Antibody Fv variants against a Micromonospora CATRA-associated small protein

A helical tryptophan, lying against the antibody's CDR-H3 loop, was the landmark of the site on this target, a CATRA-Associated Small Protein domain-containing protein from Micromonospora. Every structure and every effect on binding described here came from computation, not from experiment.

Target sequence: MLMNDFGAPGPTEILQYAIDAVNDVGESTLTPEKWEKFVHYMSLMGAALDRGDLAEIQRCRQVIEALQSLHNKTEELPEVQKTRQSEWIREHSERLTERLEQAKAGKTPPAADPRR

Starting Fv: VH: EVQLVESGGGLVQPGGSLRLSCAASGFTISDAFMNWVRQAPGKGLEWVGEIEPGDDDPTTHYAESVKGRFTISRDDSKNSLYLQMNSLKTEDTAVYYCARITFAARIPDDDDQRKDPWGQGTTVTVSS VL: DIVMTQTPLSLSVTPGQPASISCKSSQSLDSIIGNTNLNWVLQKPGQSPQRLIYEVSNRDSGVPDRFSGSGSGTDFTLKISRVEAEDVGVYYCMQRLTGITFGQGTKLEIK

A model of the two together, with the target as the first chain:
């Protein structure tokens, strides 16, 4: 377990949990609307990574994980179909997980810096 | 056929309250990013706030100018969006639009893009 | 908050001539995941706003191919290759990365 002395996850754990969530949820089946929410929160997570905001990365991860929960009424309707991730979604999620892996390995994303 | 119809606008005094409604048809409102956008007379578009998709405790966001005074809610059984406006000011005078504003219009991947419908607007006038 | 700045704020164009509208954001609208959160919205006289272009350069269904969008990062452009009478209205750029912010609008008129 990569948790600190107070039970809160450390930076490496936060990044690994984010990688796992994006991969696990990306390999599931979701409704088109839930895929849109998945992409939205991946985009927010990417922005948080750019500025080093680990708390926001963790929040985005938790929302992404929640997309796998089943809702009796919506998921049971015959008109609502779940699909696997599209090629577009897979390409976009791979870009994010590559950046998260780089950050976990100590290759920090570019910070907001006047020299950049 | 996707449609949004706003209602509930009118004339109200400063400090008053008003509740706007937006009836959606052709899609499930709880599956969408739903927004209120306003336009003061002779002015441009100004975002008011957003409610995210989700059945349980959906997240809401607000422009700073309305935070603490306006509340967005949804009634999923009526497929309707609401804007509760309290402590109204003269600068809140505007046409109010409800809109579905998608984040990623290329889902699904086959370029079956999701449209961003806007309602026709309802007018709120805050005046003594 | 992300500030969106449009130029020009007013544009008067002879029919058949090109038009170009610039939009600048106060911070990058590019996403690490590859989407760019910039849309163009048109409000024709007496009508509700309608989306014209999504994600920089993608025309909505029914938008004529004389409309084109381009740009990346903080700099974006909407071009109309040959302005027609039905193109009159107010054009807004809109960011969708964090919250939603509109530019001030560019009023397009026929002269």
């Amino acid at each position: 377990m990569l948790m600190n002395d107070f039970g809160a996850p450390g930076p490496t754990e936060i990044l690994q949990y984010a990688i796992d969530a994006v991969n696990d949820v990306g390999e599931s089946t979701l409704t088109p609307e839930k895929w849109e929410k998945f992409v939205h929160y991946m985009s927010l997570m990417g922005a948080a990574l750019d500025r080093g905001d680990l708390a926001e990365i963790q929040r985005c991860r938790q929302v992404i994980e929640a997309l796998q929960s089943l809702h009796n009424k919506t998921e049971e309707l015959p008109e609502v179909q779940k699909t696997r991730q599209s090629e577009w979604i897979r390409e976009h999620s791979e870009r994010l997980t590559e950046r998260l892996e780089q950050a976990k390995a100590g290759k920090t994303p570019p910070a907001a810096d006047p020299r950049r | 056929e996707v449609q949004l119809v706003e209602s509930g606008g009118g004339l109200v005094q400063p400090g008053g309250s008003l509740r706007l409604s937006c009836a959606a048809s052709g899609f499930t409102i709880s599956d969408a990013f739903m927004n209120w956008v306003r336009q003061a007379p002779g002015k441009g578009l100004e975002w008011v706030g957003e409610i995210e998709p989700g059945d349980d405790d959906p997240t809401t966001h607000y422009a700073e100018s309305v935070k603490g005074r306006f509340t967005i809610s949804r009634d999923d059984s009526k497929n309707s969006l609401y804007l509760q406006m309290n402590s109204l000011k003269t600068e809140d005078t505007a046409v109010y639009y409800c809109a579905r504003i998608t984040f990623a219009a290329r889902i699904p991947d086959d370029d079956d893009q999701r449209k961003d419908p806007w309602g026709q607007g309802t007018t709120v006038t805050v005046s003594s | 908050d992300i500030v969106m700045t449009q130029t020009p704020l007013s544009l008067s164009v002879t029919p058949g001539q090109p038009a170009s509208i610039s939009c600048k954001s106060s911070q990058s609208l590019d996403s690490i995941i590859g989407n760019t959160n910039l849309n163009w919205v048109l409000q024709k006289p007496g009508q509700s706003p309608q989306r014209l272009i999504y994600e920089v350069s993608n025309r909505d269904s029914g938008v004529p191919d004389r409309f084109s969008g381009s740009g990346s990062g903080t700099d974006f452009t909407l071009k109309i290759s040959r302005v027609e009478a039905e193109d009159v209205g107010v054009y807004y750029c809109m960011q969708r990365l964090t919250g939603i912010t509109f530019g001030q609008g560019t009023k397009l008129e026929i002269k």

H: and L: mark the heavy and light chains, unprefixed residues belong to the target, and numbering is sequential along each chain. In the starting model, CDR-H3 lay across E36, V39 and H40 and reached W88, while CDR-H1 and CDR-H2 met the stretch from E33 to Y41. CDR-L1 spanned two helices, touching M42 and S43 on one and H92 and L96 on the other. Each round was compared with the parent sequence, the best design up to that point.

1. H:F103->Y with L:I33->P scored far above the starting sequence. In CDR-H3, the tyrosine kept the phenylalanine's backbone hydrogen bond to E36 and its contact with H40, but left V39 and S43. In CDR-L1, the isoleucine had touched M42, S43, H92 and L96, whereas proline rested only on R95. Nearby, L:I32 moved onto M42 and L:S31 gained a backbone hydrogen bond to R99. Proline restricts the backbone and may have settled the loop, although neither mutation was isolated. Both were carried forward.

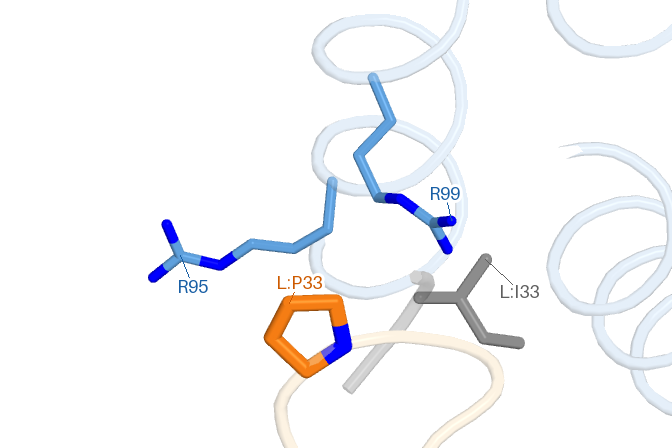
L:I33->P near R95 and R99, with the old binder laid onto the new pose, the old side chain gray, the new one orange and target residues blue. Only one of the repeated predictions is pictured each time, with dashes for its possible hydrogen bonds; the discussion ignores those that don't recur across predictions.

2. L:D30->P with L:L97->F was computed to be strongly unfavorable. The CDR-L1 aspartate had only grazed D50, and proline found no lasting contact. In CDR-L3, phenylalanine kept the leucine's contacts with S43 and A47 and added L44. However, the pose shifted, L:S31 lost its packing against S43 and its bond to R99, and L:I32 left M42. Either the larger ring or the constrained backbone could have displaced CDR-L1. The parent sequence was retained.

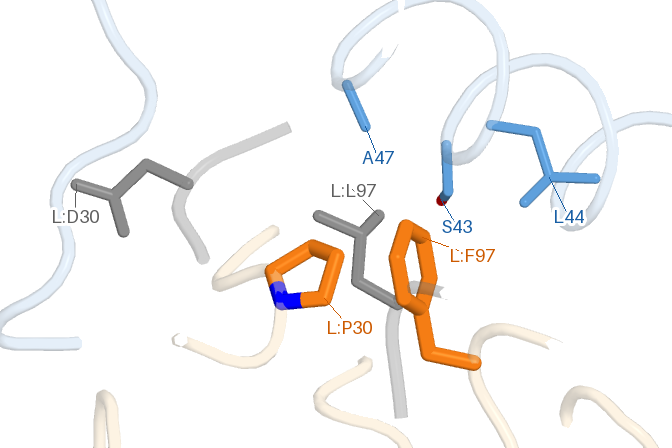
L:L97->F and L:D30->P, shown with S43, L44 and A47.

3. H:Y103->F with L:I32->N scored far below the parent sequence. The tyrosine had engaged E36 and H40, and the isoleucine had lain against M42, S43 and H92. The variant could not be placed reliably on the target, so there were no new contacts to interpret. Removing the tyrosine hydroxyl or putting a polar amide beside M42 might have been responsible, and neither mutation was kept.

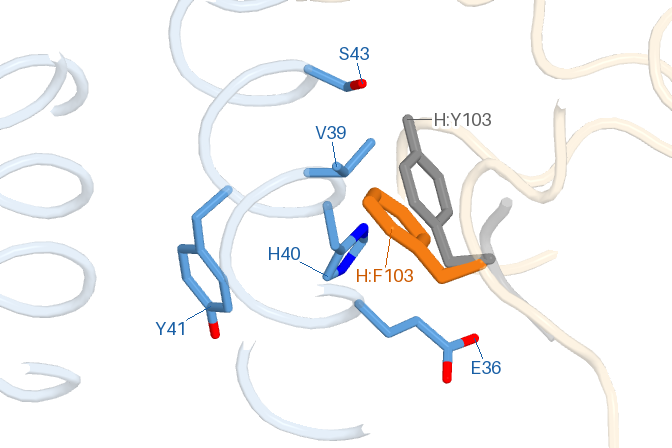
H:Y103->F near E36, V39, H40, Y41 and S43, with the variant laid onto the earlier design's pose.

4. L:I32->W, made alone, was computed to be highly unfavorable. In place of the isoleucine's packing with M42, S43 and H92, the tryptophan spread over G46, R95, L96, R99 and A112, with a backbone hydrogen bond to S43. Meanwhile L:S31 lost its bond to R99, and L:L97 came away from S43 and A47. The indole was probably too large for the original niche and found room at its neighbors' expense. Isoleucine stayed.

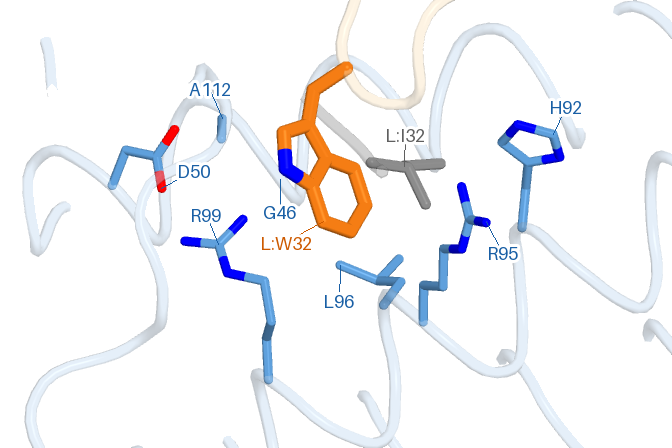
L:I32->W among G46, D50, H92, R95, L96, R99 and A112.

5. The pair L:D30->R and L:P33->L scored far below the parent sequence and was dropped. Beforehand, the aspartate had brushed D50 and the proline had rested on R95; afterward, the model gave no dependable arrangement of the complex. Arginine might seem a better neighbor for acidic D50, but R95 and R99 also bordered this loop. Charge repulsion and the loss of proline's rigidity were both plausible causes, with no contacts to decide between them.

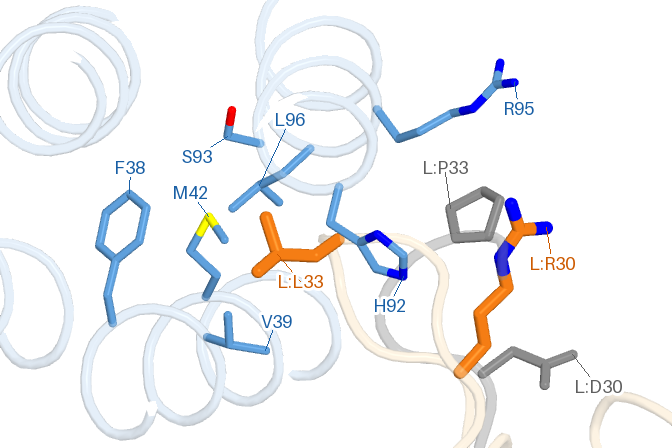
L:P33->L and L:D30->R, with the variant laid onto the earlier design's pose and target residues including M42, H92, R95 and L96.

6. H:Y103->W was computed to be unfavorable by a wide margin. Tryptophan preserved the backbone bond to E36 and the contact with H40, and extended onto V39 and S43. In the light chain, L:P33 reached R99, but L:N35 lost contact with W88. These changes did not readily explain so large a penalty, though the bigger ring may have disturbed the fit of CDR-L1. Tyrosine remained in the parent sequence.

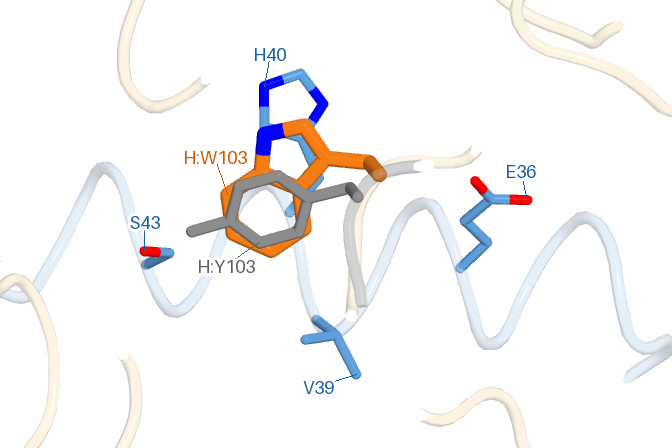
H:Y103->W beside E36, V39, H40 and S43.

7. H:P108->Y scored above the parent sequence. This CDR-H3 proline had made no persistent contact, whereas tyrosine lay against P32 and E36 and hydrogen-bonded to E36. H:T102 also met E36 and H:Y103 gained a hydrogen bond to H40, while L:L97 slipped off A47. Tyrosine probably suited the spot because it offered both a flat face for the target's proline ring and a donor for the glutamate. The mutation was carried forward.

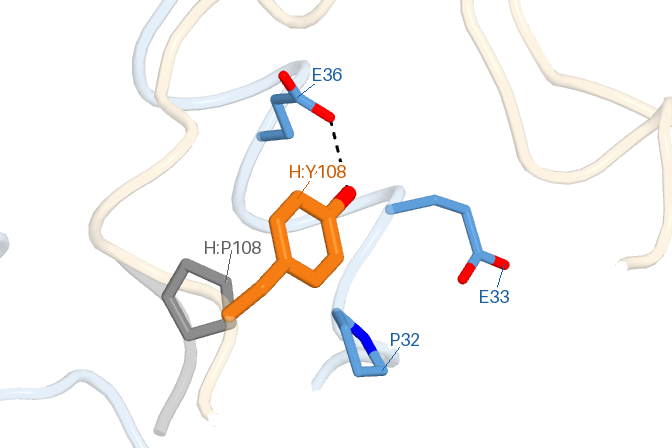
H:P108->Y with P32, E33 and E36.

8. L:S31->I with L:R96->I was computed to be favorable. The serine had touched S43 and bonded to its backbone; isoleucine instead covered G46 and A47, keeping the backbone bond to R99. In CDR-L3, the arginine had no stable partner, and its replacement just reached H40. H:A104 gained E36 and W88 and L:I32 gained L96, although H:Y103 lost its hydrogen bond to H40. The small glycine and alanine plausibly left room for a branched hydrophobe, but this round could not apportion the gain. Both mutations entered the parent sequence.

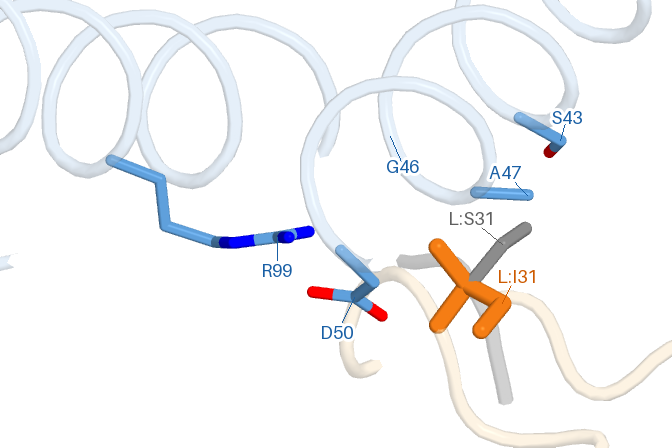
L:S31->I near S43, G46, A47, D50 and R99.

9. H:A104->R scored below the parent sequence. The alanine had sat among E36, V39 and W88. Arginine still touched V39 and W88, made a backbone hydrogen bond to E36 and bonded to S43. Elsewhere, though, H:I107 left I89, L:I32 left L96, and L:G34 lost its backbone bond to W88. Fitting a long, charged side chain here apparently loosened the contacts along the W88 helix, and alanine was kept.

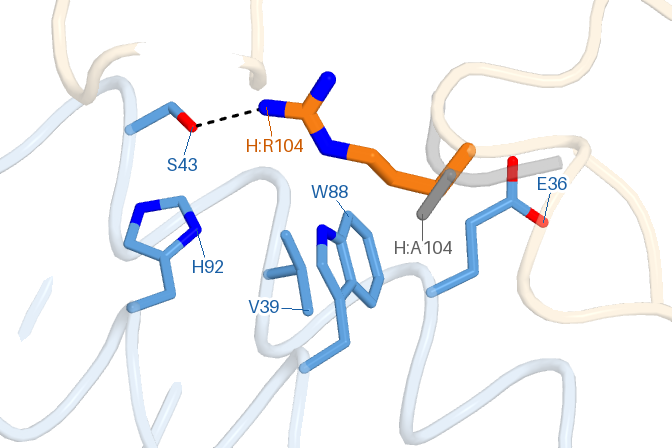
H:A104->R among E36, V39, S43, W88 and H92.

10. L:I32->M scored about level with the parent sequence. Methionine retained H92 and L96 and exchanged M42 for S43, while L:P33 picked up a backbone hydrogen bond to H92. A flexible hydrophobe of similar volume seemed able to occupy much the same space between the helices. With no clear gain, the parent sequence went unchanged.

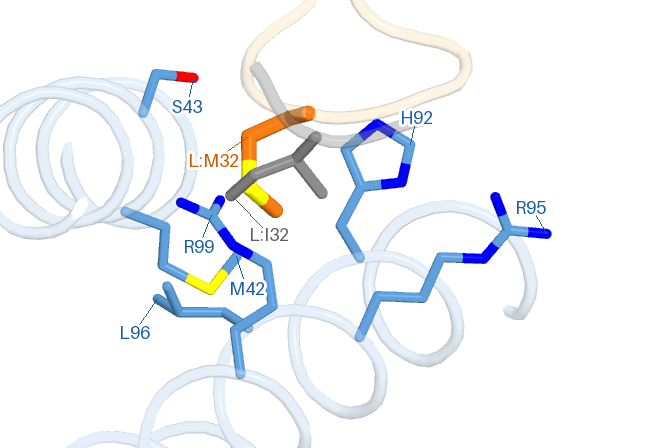
L:I32->M with M42, S43, H92, R95, L96 and R99.

11. H:P53->E with L:I32->S was computed to be roughly neutral and was not adopted. In CDR-H2, the proline had scarcely reached K37, whereas glutamate formed salt bridges with K34 and K37 and touched E33. Serine gave up the isoleucine's M42 and L96 contacts, sitting against H92 and R95, while L:I31 and L:N35 made new interactions with H92. The charge pairing may have offset lost hydrophobic packing, or both mutations may have mattered little.

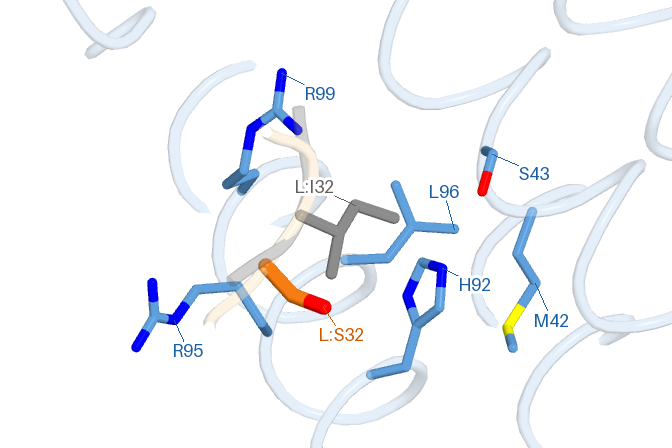
L:I32->S with M42, S43, H92, R95, L96 and R99.

12. Together, H:Y103->L and H:I107->H scored far below the parent sequence. Leucine preserved the tyrosine's contacts with E36 and H40. The isoleucine had nestled among W35, E36, W88 and I89, but histidine held only I89 of these and hydrogen-bonded to S86. The binder shifted, and H:Y108 lost its packing with P32 and E36. A polar ring in a largely hydrophobic recess seemed the likelier cause, though the leucine could have contributed. Both were discarded.

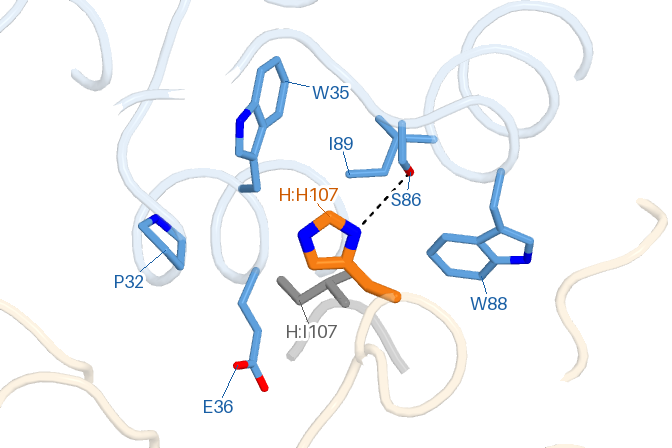
H:I107->H among P32, W35, E36, S86, W88 and I89.

13. H:D55->S with L:I96->R was computed to be unfavorable. The CDR-H2 aspartate had hydrogen-bonded to the backbone of K73, while serine made no consistent contact. The restored arginine gave up the isoleucine's faint touch on H40, and L:I32 lost the target's L96. Serine was perhaps too short to replace the carboxylate, but its effect could not be separated from that of the returning positive charge. Neither was carried forward.

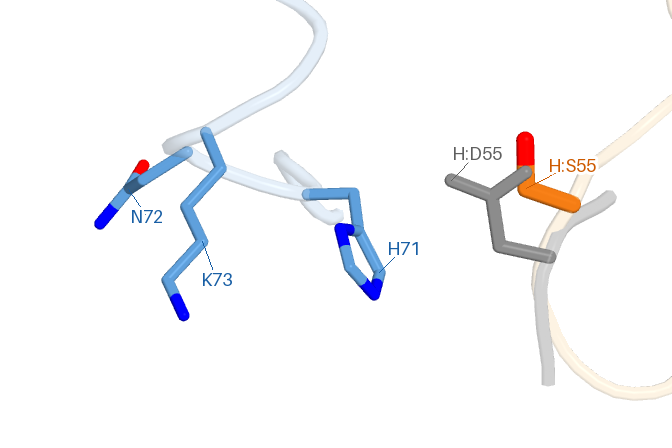
H:D55->S beside H71, N72 and K73.

14. H:F33->H scored below the parent sequence. The CDR-H1 phenylalanine had pressed against E36, K37 and H40, whereas histidine only skimmed E36 and H40. A new contact between H:T102 and E36 did not make up the difference. The smaller, more polar ring presumably covered the aliphatic portions of the glutamate and lysine less well, and phenylalanine stayed.

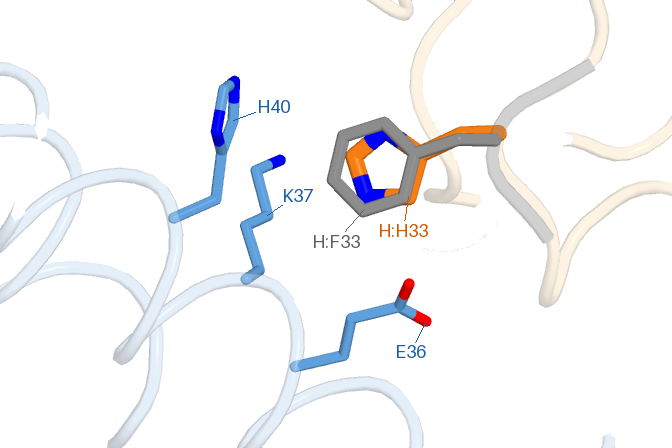
H:F33->H with E36, K37 and H40.

The best design overall was the parent sequence from round 8, carrying H:F103->Y, H:P108->Y, L:S31->I, L:I33->P and L:R96->I. It scored far above the start, and its interface was predicted with confidence.

Final Fv: VH: EVQLVESGGGLVQPGGSLRLSCAASGFTISDAFMNWVRQAPGKGLEWVGEIEPGDDDPTTHYAESVKGRFTISRDDSKNSLYLQMNSLKTEDTAVYYCARITYAARIYDDDDQRKDPWGQGTTVTVSS VL: DIVMTQTPLSLSVTPGQPASISCKSSQSLDIIPGNTNLNWVLQKPGQSPQRLIYEVSNRDSGVPDRFSGSGSGTDFTLKISRVEAEDVGVYYCMQILTGITFGQGTKLEIK

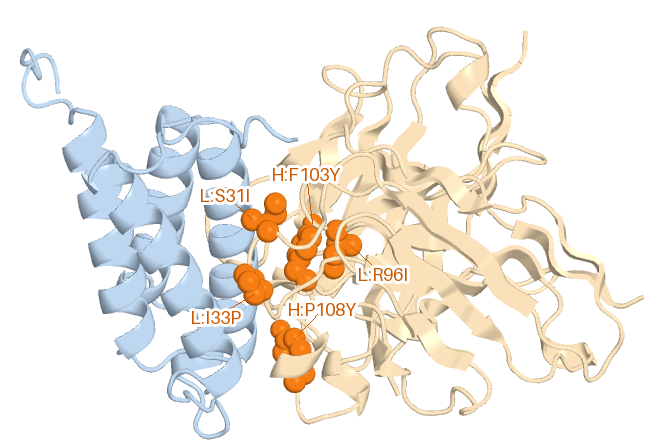
The whole final complex, with the target pale blue, the binder pale orange and the side chains that differ from the start as orange spheres.

In the heavy chain, the predictions favored aromatic rings along the helix from P32 to H40: phenylalanine at H:33 and tyrosines at H:103 and H:108. Between that helix and W88, they favored a small residue at H:104 and, on paired evidence only, an aliphatic one at H:107. Acidic side chains served the edge of the modelled site, with H:E52 meeting K37 and Y41, and H:D55 the backbone of K73.

In the light chain, the predictions favored isoleucine at L:31 over G46 and A47, proline at L:33 against R95, and isoleucine at L:96, although each arrived with another mutation. L:G34 and L:N35 held the loop against W88. At L:32, isoleucine and methionine did about equally well, and serine was tolerated in one pairing. The clearest things to avoid were tryptophan at H:103 or L:32, arginine at H:104 and histidine at H:33. Overall, the predictions favored side chains that filled the available space without pulling neighboring residues off the target.